Client: I have a 66-residue minibinder designed against a bacterial bleomycin resistance protein.

The target sequence is: MAGEGRAARLEAVQPVLPSRDVAAAIGFYVGRLGFELAFADSTRDPGYAGLRRDGIELHLQWHDTEEWSRVERPMLRFVVPDVEALFEEYRDQGVFHERTALRRTPWGTREFAFYDLDMNGLTFYRALSGGEAPDPPEGEDLSDRQTTDG

The starting binder is: GKADLVVNFPDDLTPERRELMEQLVAKIKEVGFGDNERRYELMRMLAAAVYMNVESSLEYVESLRQ

In silico complex, binder last:
Amino acid sequence: MAGEGRAARLEAVQPVLPSRDVAAAIGFYVGRLGFELAFADSTRDPGYAGLRRDGIELHLQWHDTEEWSRVERPMLRFVVPDVEALFEEYRDQGVFHERTALRRTPWGTREFAFYDLDMNGLTFYRALSGGEAPDPPEGEDLSDRQTTDG
Amino acid sequence: GKADLVVNFPDDLTPERRELMEQLVAKIKEVGFGDNERRYELMRMLAAAVYMNVESSLEYVESLRQ
């Protein structure tokens, strides 16, 4: 009798990411991350745009300086069956920060992450398969004192 | 000002739905945006039209005409 008691179904989610410069953000997602522009309210000075890749749709909304002080920048977690291939696709696009690496996490994923131009977080992962073990804890290594802070 | 709105529809729209979506885009351009809040609302509505009755969206935009 599964499903008889549930009439409604979620169809999609379209996260709205804040941006200080939507035109530059379009260039980042389209030019470096393989997204396509779905729409923009203006080609010259966009304030709101939609981006699409592989069935994922994201939106960008402009915020002025005052609004920016109140805006929370989310972290998005993308499920990517072949996360290794995506890591290689992005490696040469100049989008990784110093700490970006494809890691095996204690919570059971193979993942990497970086930030867009507006410091929204982008994480890409798959689950670890049988036989894969997490990387050693970082805090057990004396090189840990070199820190990854800027 | 009046935006040079661009919309790239998904490849999998039926011809009938694509035509309705094109009509929606044209009506938004005709009515115009107004302020930023109206502009963002219209963009969200445009994105939602993929999943809803486009005729309702056309009626809404027409109701914004001054």
């Amino acid at each position: 009798m599964a499903g008889e008691g549930r009439a409604a179904r979620l169809e999609a989610v379209q996260p709205v990411l804040p941006s200080r410069d939507v035109a530059a953000a379009i260039g980042f997602y389209v030019g470096r991350l393989g997204f396509e522009l779905a729409f923009a309210d203006s080609t010259r000075d966009p304030g709101y745009a939609g981006l699409r890749r592989d069935g994922i749709e994201l939106h960008l909304q402009w915020h002025d300086t005052e609004e920016w002080s109140r805006v929370e920048r989310p972290m998005l977690r993308f499920v990517v069956p072949d996360v290794e291939a995506l890591f290689e696709e992005y490696r040469d696009q100049g989008v990784f920060h110093e700490r970006t690496a494809l890691r095996r996490t204690p919570w059971g994923t193979r993942e990497f992450a970086f930030y867009d131009l507006d410091m929204n977080g982008l994480t890409f992962y798959r689950a670890l398969s049988g036989g894969e073990a997490p990387d050693p804890p970082e805090g057990e290594d004396l090189s840990d004192r070199q820190t990854t802070d800027g | 000002g009046k935006a040079d709105l661009v919309v790239n529809f998904p490849d999998d729209l039926t011809p009938e739905r694509r035509e309705l979506m094109e009509q929606l885009v044209a009506k938004i351009k005709e009515v115009g945006f107004g302020d930023n809040e109206r502009r963002y609302e219209l963009m969200r509505m445009l994105a939602a039209a993929v999943y809803m009755n486009v005729e309702s969206s056309l009626e809404y935009v027409e109701s914004l005409r001054q």

How does it sit on the target?

Consultant: All structures and binding outcomes here are model predictions, so experiments might show something different. The binder's first strand pairs with a target strand, Val6 and Asn8 making backbone hydrogen bonds to target Ala40 and Ala38. Binder Val7, Met43 and Ala47 gather around target Phe39. The binder's second helix, which carries the last two, also reaches target Asp41, Tyr48 and Gln61. This design is our first incumbent, the best so far, and each candidate is made from the incumbent and compared with it.

Client: On that helix, binder Tyr40 rests against target Gly47, Tyr48 and Gln61. Does the Tyr40Glu candidate show enhanced predicted affinity over the incumbent?

Consultant: No, predicted affinity is diminished, and the incumbent stays. The candidate has no reliable placement, so its contacts are unknown. A negative charge may be unwelcome so near target Asp41.

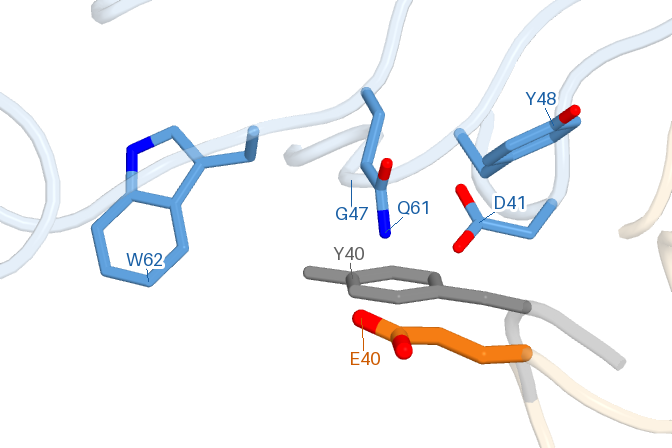
Tyr40Glu near target Asp41, Gly47, Tyr48 and Gln61, with the old side chain gray, the new one orange and target residues blue. Dashes in these pictures mark polar contacts in a single prediction; the text counts only contacts that most of the models share.

Client: Binder Asp4 hydrogen-bonds to target Ser42 and Thr43, while binder Arg44 lies against target Tyr48 and hydrogen-bonds to Gln61. What is the expected outcome of Asp4Ser with Arg44Val?

Consultant: Probably diminished binding, so neither edit is kept. No dependable arrangement emerges. Valine cannot supply arginine's side-chain hydrogen bond, but either edit could be responsible.

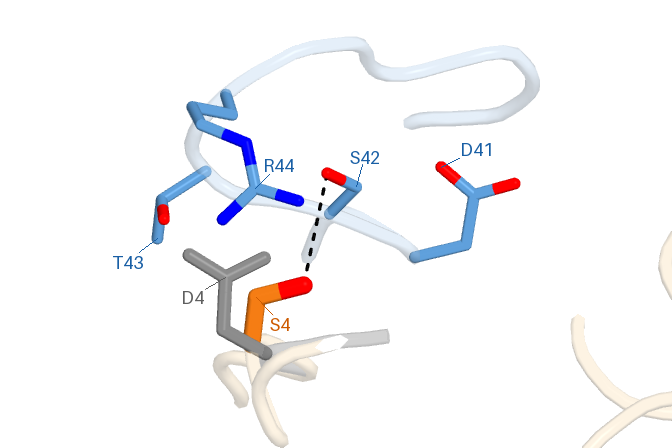
Asp4Ser with target Asp41, Ser42, Thr43 and Arg44.

Client: Binder Tyr51, further along the second helix, only grazes target Gln14. If Tyr51Leu were made, would predicted binding suffer?

Consultant: Yes, binding is expected to suffer, so tyrosine stays. The candidate's position on the target is uncertain, and such a faint original contact does not explain the loss.

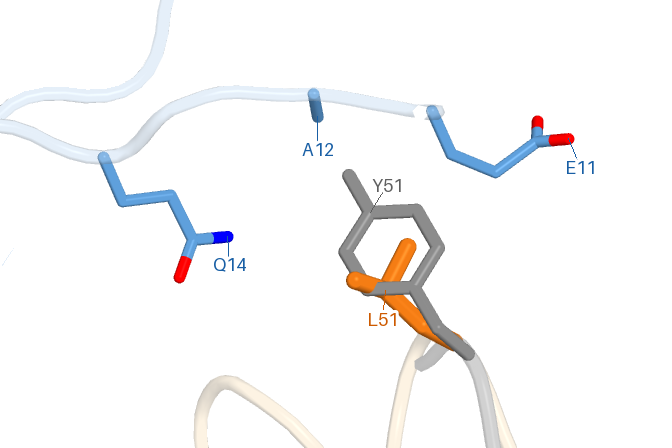
Tyr51Leu with target Glu11, Ala12 and Gln14.

Client: Could Arg44Met alone, replacing the binder arginine that meets target Tyr48 and Gln61, give a tighter modelled hold?

Consultant: No, the modelled hold is looser, and arginine stays. There is no trustworthy complex to inspect. Methionine is long enough to lie along an aromatic ring but, like valine, lacks arginine's charged, hydrogen-donating tip, which suggests that the bond to target Gln61 matters.

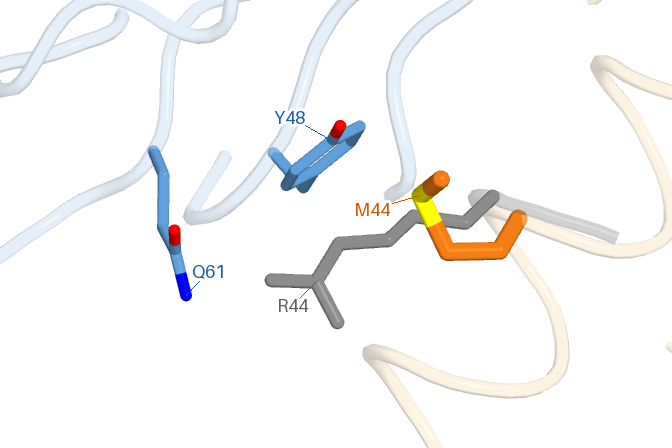
Arg44Met with target Tyr48 and Gln61.

Client: Binder Arg39, also on the second helix, forms a salt bridge with target Asp41. Claim: the Arg39Glu candidate and the incumbent are predicted to bind about equally. True or false?

Consultant: False; the candidate is predicted to bind worse and is dropped. Its placement is unresolved, but reversing the charge would put one carboxylate beside another, making repulsion a likely cause.

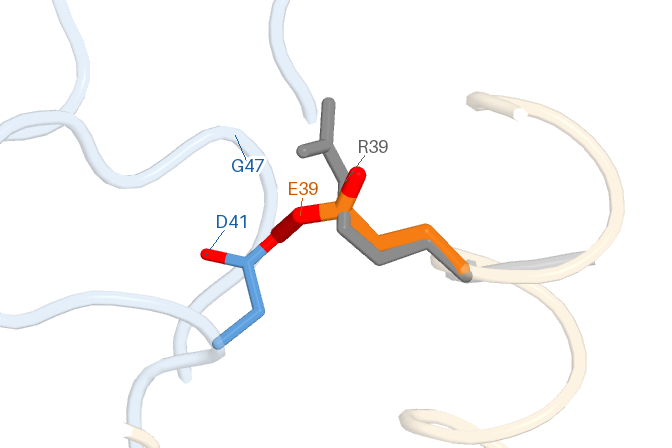
Arg39Glu with target Asp41 and Gly47.

Client: Back to binder Tyr40, against target Gly47, Tyr48 and Gln61. Does Tyr40Asn show enhanced computed affinity over the incumbent?

Consultant: Yes, computed affinity is enhanced, and this becomes the incumbent. Asn40 still touches target Tyr48 and Gln61. Binder Leu5 gains a backbone hydrogen bond with target Asp41, while binder Arg39 loses its salt bridge and meets target Gly47. A smaller, neutral side chain may let the binder settle so that its backbone pairing extends.

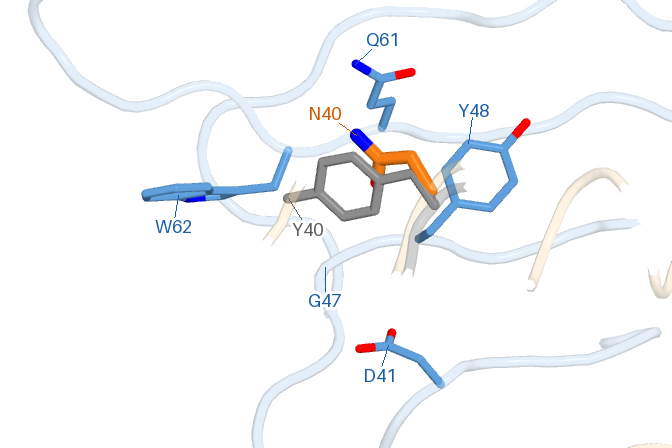
Tyr40Asn with target Asp41, Gly47, Tyr48 and Gln61.

Client: Binder Ser57, in the third helix, has no lasting contact with the target. What is the expected outcome of Ser57Ala?

Consultant: Probably improved binding, so the edit is carried forward. Ala57 makes no steady contact either, though binder Asp4 gains hydrogen bonds to target Thr43 and the backbone of target Arg44. Alanine favors helices more than serine does and may steady the fold, an indirect effect that the contacts cannot establish.

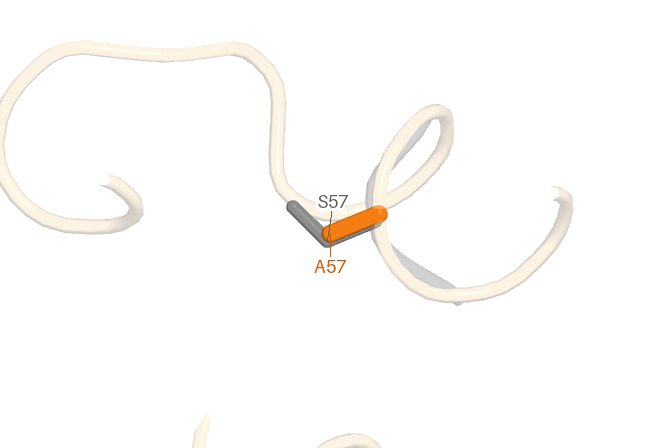
Ser57Ala, with no target residue close enough to draw.

Client: Binder Arg39 now leans on target Asp41 and Gly47. If Arg39Asn were made, would predicted binding suffer?

Consultant: Yes, it is predicted to suffer, and arginine stays. Asn39 only brushes target Asp41. Since a neutral replacement also falls short, arginine's reach probably counts, perhaps along with its positive charge.

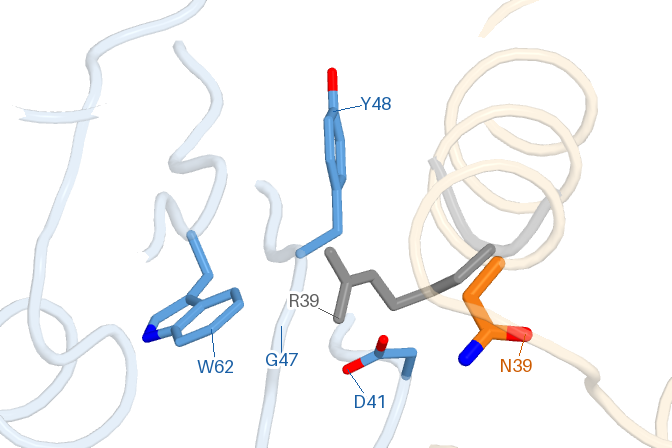
Arg39Asn with target Asp41, Gly47, Tyr48 and Trp62.

Client: Binder Met43 nestles among target Phe39, Asp41 and Tyr48. Could Met43Val give a tighter modelled hold?

Consultant: No, the modelled hold is far looser, so methionine stays. No convincing bound arrangement appears. Valine is probably too short to fill the space between those aromatic rings, and its branching next to the backbone suits a helix less well.

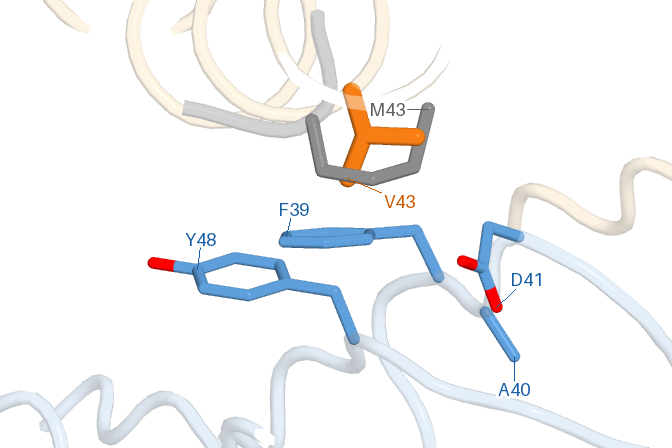
Met43Val with target Phe39, Ala40, Asp41 and Tyr48.

Client: Binder Leu5, just before the strand, touches target Asp41 and shares a backbone hydrogen bond with it. Claim: the Leu5Ile candidate and the incumbent are predicted to bind about equally. True or false?

Consultant: True, about equally in the prediction, so the incumbent keeps leucine. Ile5 still touches target Asp41 but without the backbone bond, and a contact between binder Leu46 and target Phe39 goes. A side chain of similar size seems to be tolerated despite those losses.

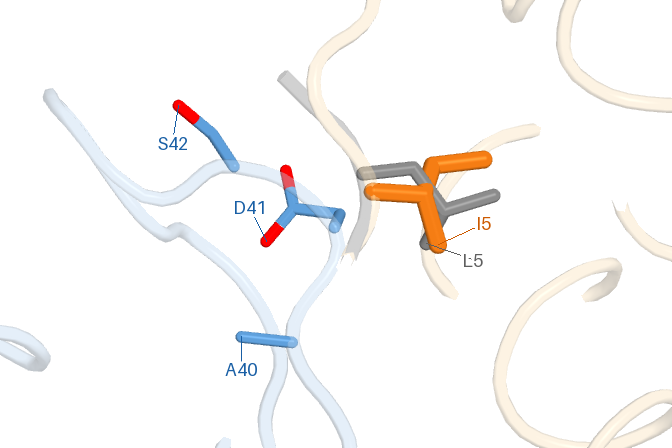
Leu5Ile with target Ala40, Asp41 and Ser42.

Client: Binder Asn40 sits against target Tyr48 and Gln61. Does Asn40Asp show enhanced predicted affinity over the incumbent?

Consultant: No, predicted affinity is diminished, and asparagine stays. Asp40 keeps those contacts and adds a hydrogen bond to target Gln61, but binder Arg44 loses its own bond to that residue. Together with the glutamate result, this suggests that negative charge suits the position poorly, even when it brings a new hydrogen bond.

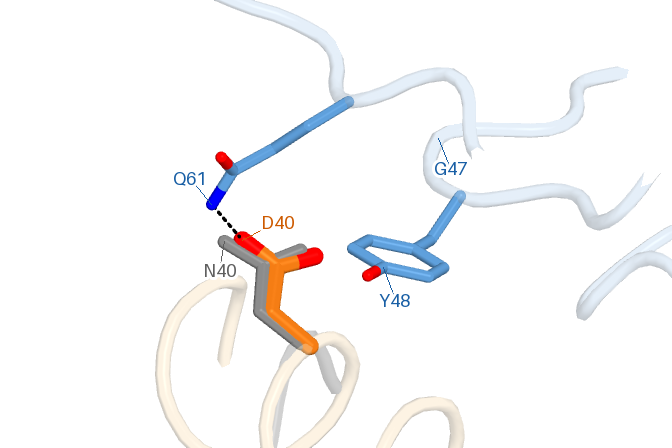
Asn40Asp with target Gly47, Tyr48 and Gln61.

Client: Binder Met45 lies on the second helix without consistently touching the target. What is the expected outcome of Met45Leu?

Consultant: Probably improved binding, making this the incumbent. Leu45 has no steady target contact either, and binder Asp4 loses a salt bridge with target Arg44, so the contacts do not explain the gain. Leucine might better support the helix that presents the binding residues.

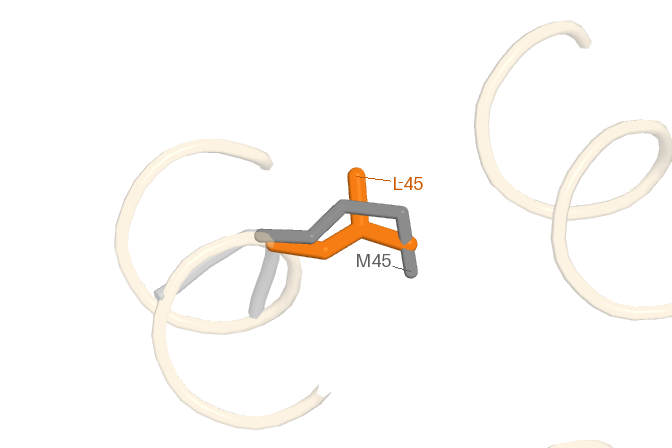
Met45Leu, with no target residue near enough to show.

Client: Binder Arg17, in the first helix, has no stable target contact, while binder Phe33, in a loop, rests on target Asp41. If Arg17Lys and Phe33Tyr were made together, would predicted binding suffer?

Consultant: No, binding is actually predicted to improve, and both edits join the incumbent. Lys17 still makes no stable contact. Tyr33 keeps the ring against target Asp41 and adds a hydrogen bond to its backbone. The new hydroxyl is a plausible cause, but neither edit appears alone, so the credit cannot be assigned.

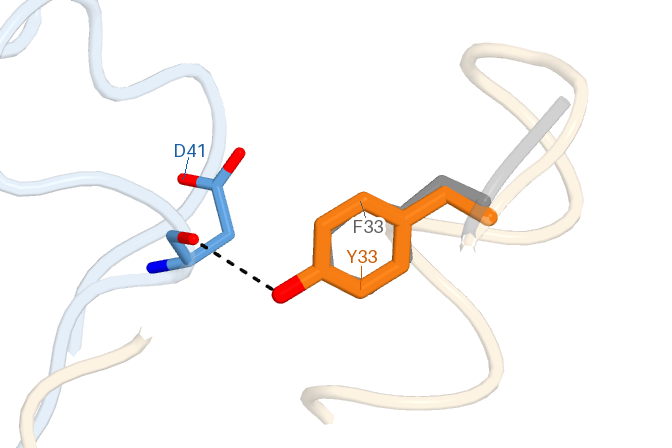
Phe33Tyr with target Asp41.

Client: Binder Val7 meets target Phe39, and binder Pro10, just past the strand, meets target Arg52. Could Val7Ile with Pro10Tyr give a tighter modelled hold?

Consultant: No, a far looser hold is predicted, and both are dropped. The candidate cannot be placed with confidence. Larger side chains may crowd the paired strands, or losing proline may loosen the loop; the two effects cannot be separated.

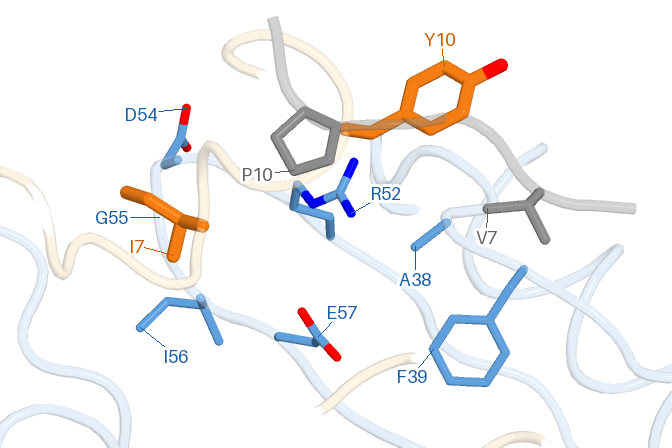
Val7Ile and Pro10Tyr laid onto the earlier design's pose, with target residues including Ala38, Phe39 and Arg52.

Client: Binder Leu5 now simply rests against target Asp41. Claim: the Leu5Phe candidate and the incumbent are predicted to bind about equally. True or false?

Consultant: False; its computed binding is worse, so leucine stays. Phe5 only skims target Ala40 and Asp41. Binder Tyr33 now hydrogen-bonds to the side chain of target Asp41, losing its packing there and its bond to the backbone. Since isoleucine is tolerated, the bulkier ring probably disturbs this corner.

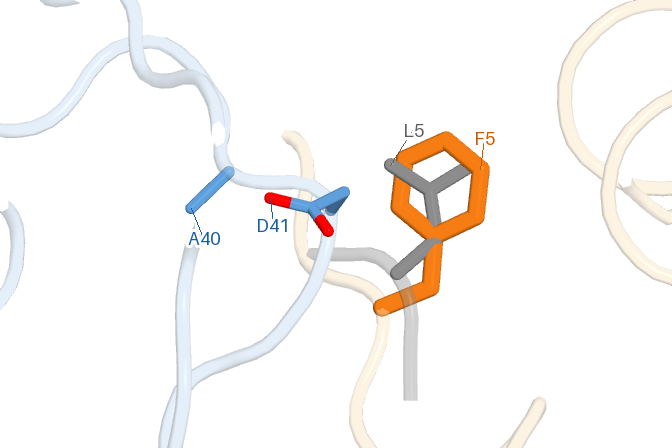
Leu5Phe with target Ala40 and Asp41.

Client: Binder Ala3, near the start of the chain, makes no persistent target contact. Does Ala3Leu show enhanced predicted affinity over the incumbent?

Consultant: No, predicted affinity is comparable, and alanine stays. Leu3 finds no steady partner either, so the extra hydrophobic surface probably goes unused.

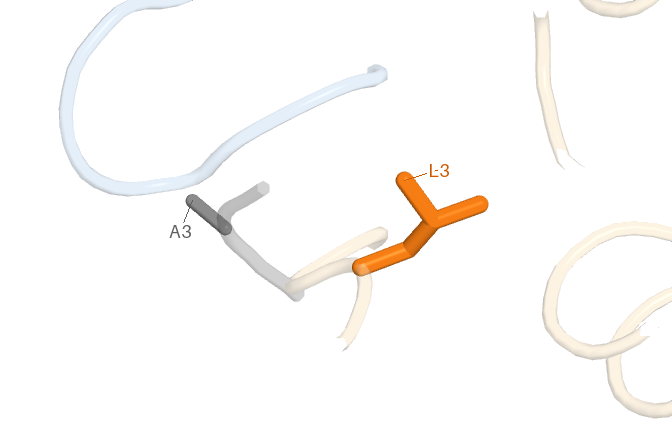
Ala3Leu, with the old binder laid onto the new pose and no target residue close enough to draw.

Client: Binder Ala47 sits against target Phe39. What is the expected outcome of Ala47Arg?

Consultant: Probably greatly diminished binding, so alanine stays. Arg47 touches target Phe39, Glu57 and His59 and forms a salt bridge with Glu57, while binder Asn36 reaches target Trp62. However, binder Leu46 loses target Phe39, and binder Tyr51 loses a contact with target Glu11. The long, charged side chain may shift the helix, costing more in fit than the salt bridge repays.

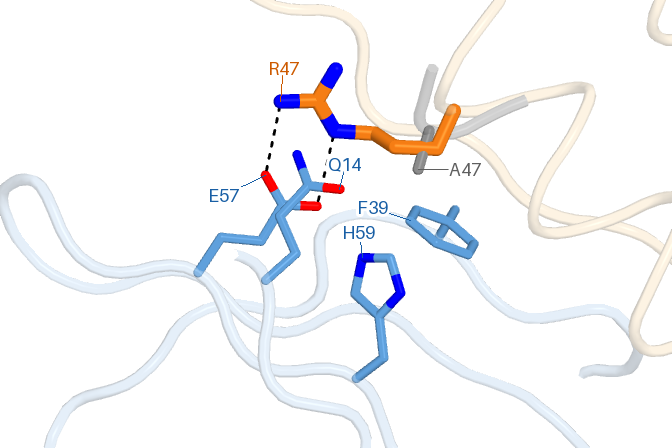
Ala47Arg with target Gln14, Phe39, Glu57 and His59.

Client: Which design is best overall?

Consultant: The incumbent carrying Arg17Lys, Phe33Tyr, Tyr40Asn, Met45Leu and Ser57Ala. It is predicted to bind far better than the start, and its interface is modelled with confidence.

Its sequence is: GKADLVVNFPDDLTPEKRELMEQLVAKIKEVGYGDNERRNELMRLLAAAVYMNVESALEYVESLRQ

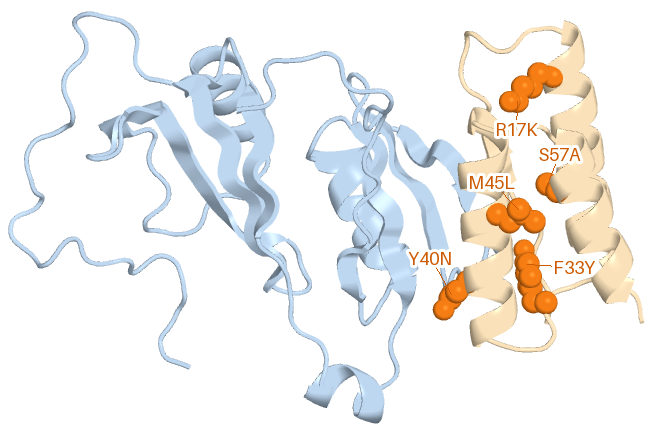
The whole final complex, with the target pale blue, the binder pale orange and side chains that differ from the start as orange spheres.

Client: So what does this target want from a binder?

Consultant: The predictions favor a strand that pairs with target Ala38 and Ala40 through binder Asn8 and Val6, beside a snug hydrophobic cover for target Phe39 made of binder Val7, Met43, Leu46 and Ala47. Position 43 appears to need length and flexibility, and position 47 a small side chain.

Around target Asp41, Tyr48 and Gln61, they favor long, positive arginines at binder positions 39 and 44, a compact, neutral asparagine at 40, and leucine or isoleucine at 5. They also favor tyrosine at 51 and, in company with Lys17, at 33. Away from the target, helix-friendly Leu45 and Ala57 seem to help indirectly.

They disfavor acidic residues at binder positions 39 and 40, shorter side chains at 39 and 43, phenylalanine at 5, arginine at 47, and enlarging 7 and 10 together. An added hydrogen bond or salt bridge looks worthwhile only when the surrounding contacts survive.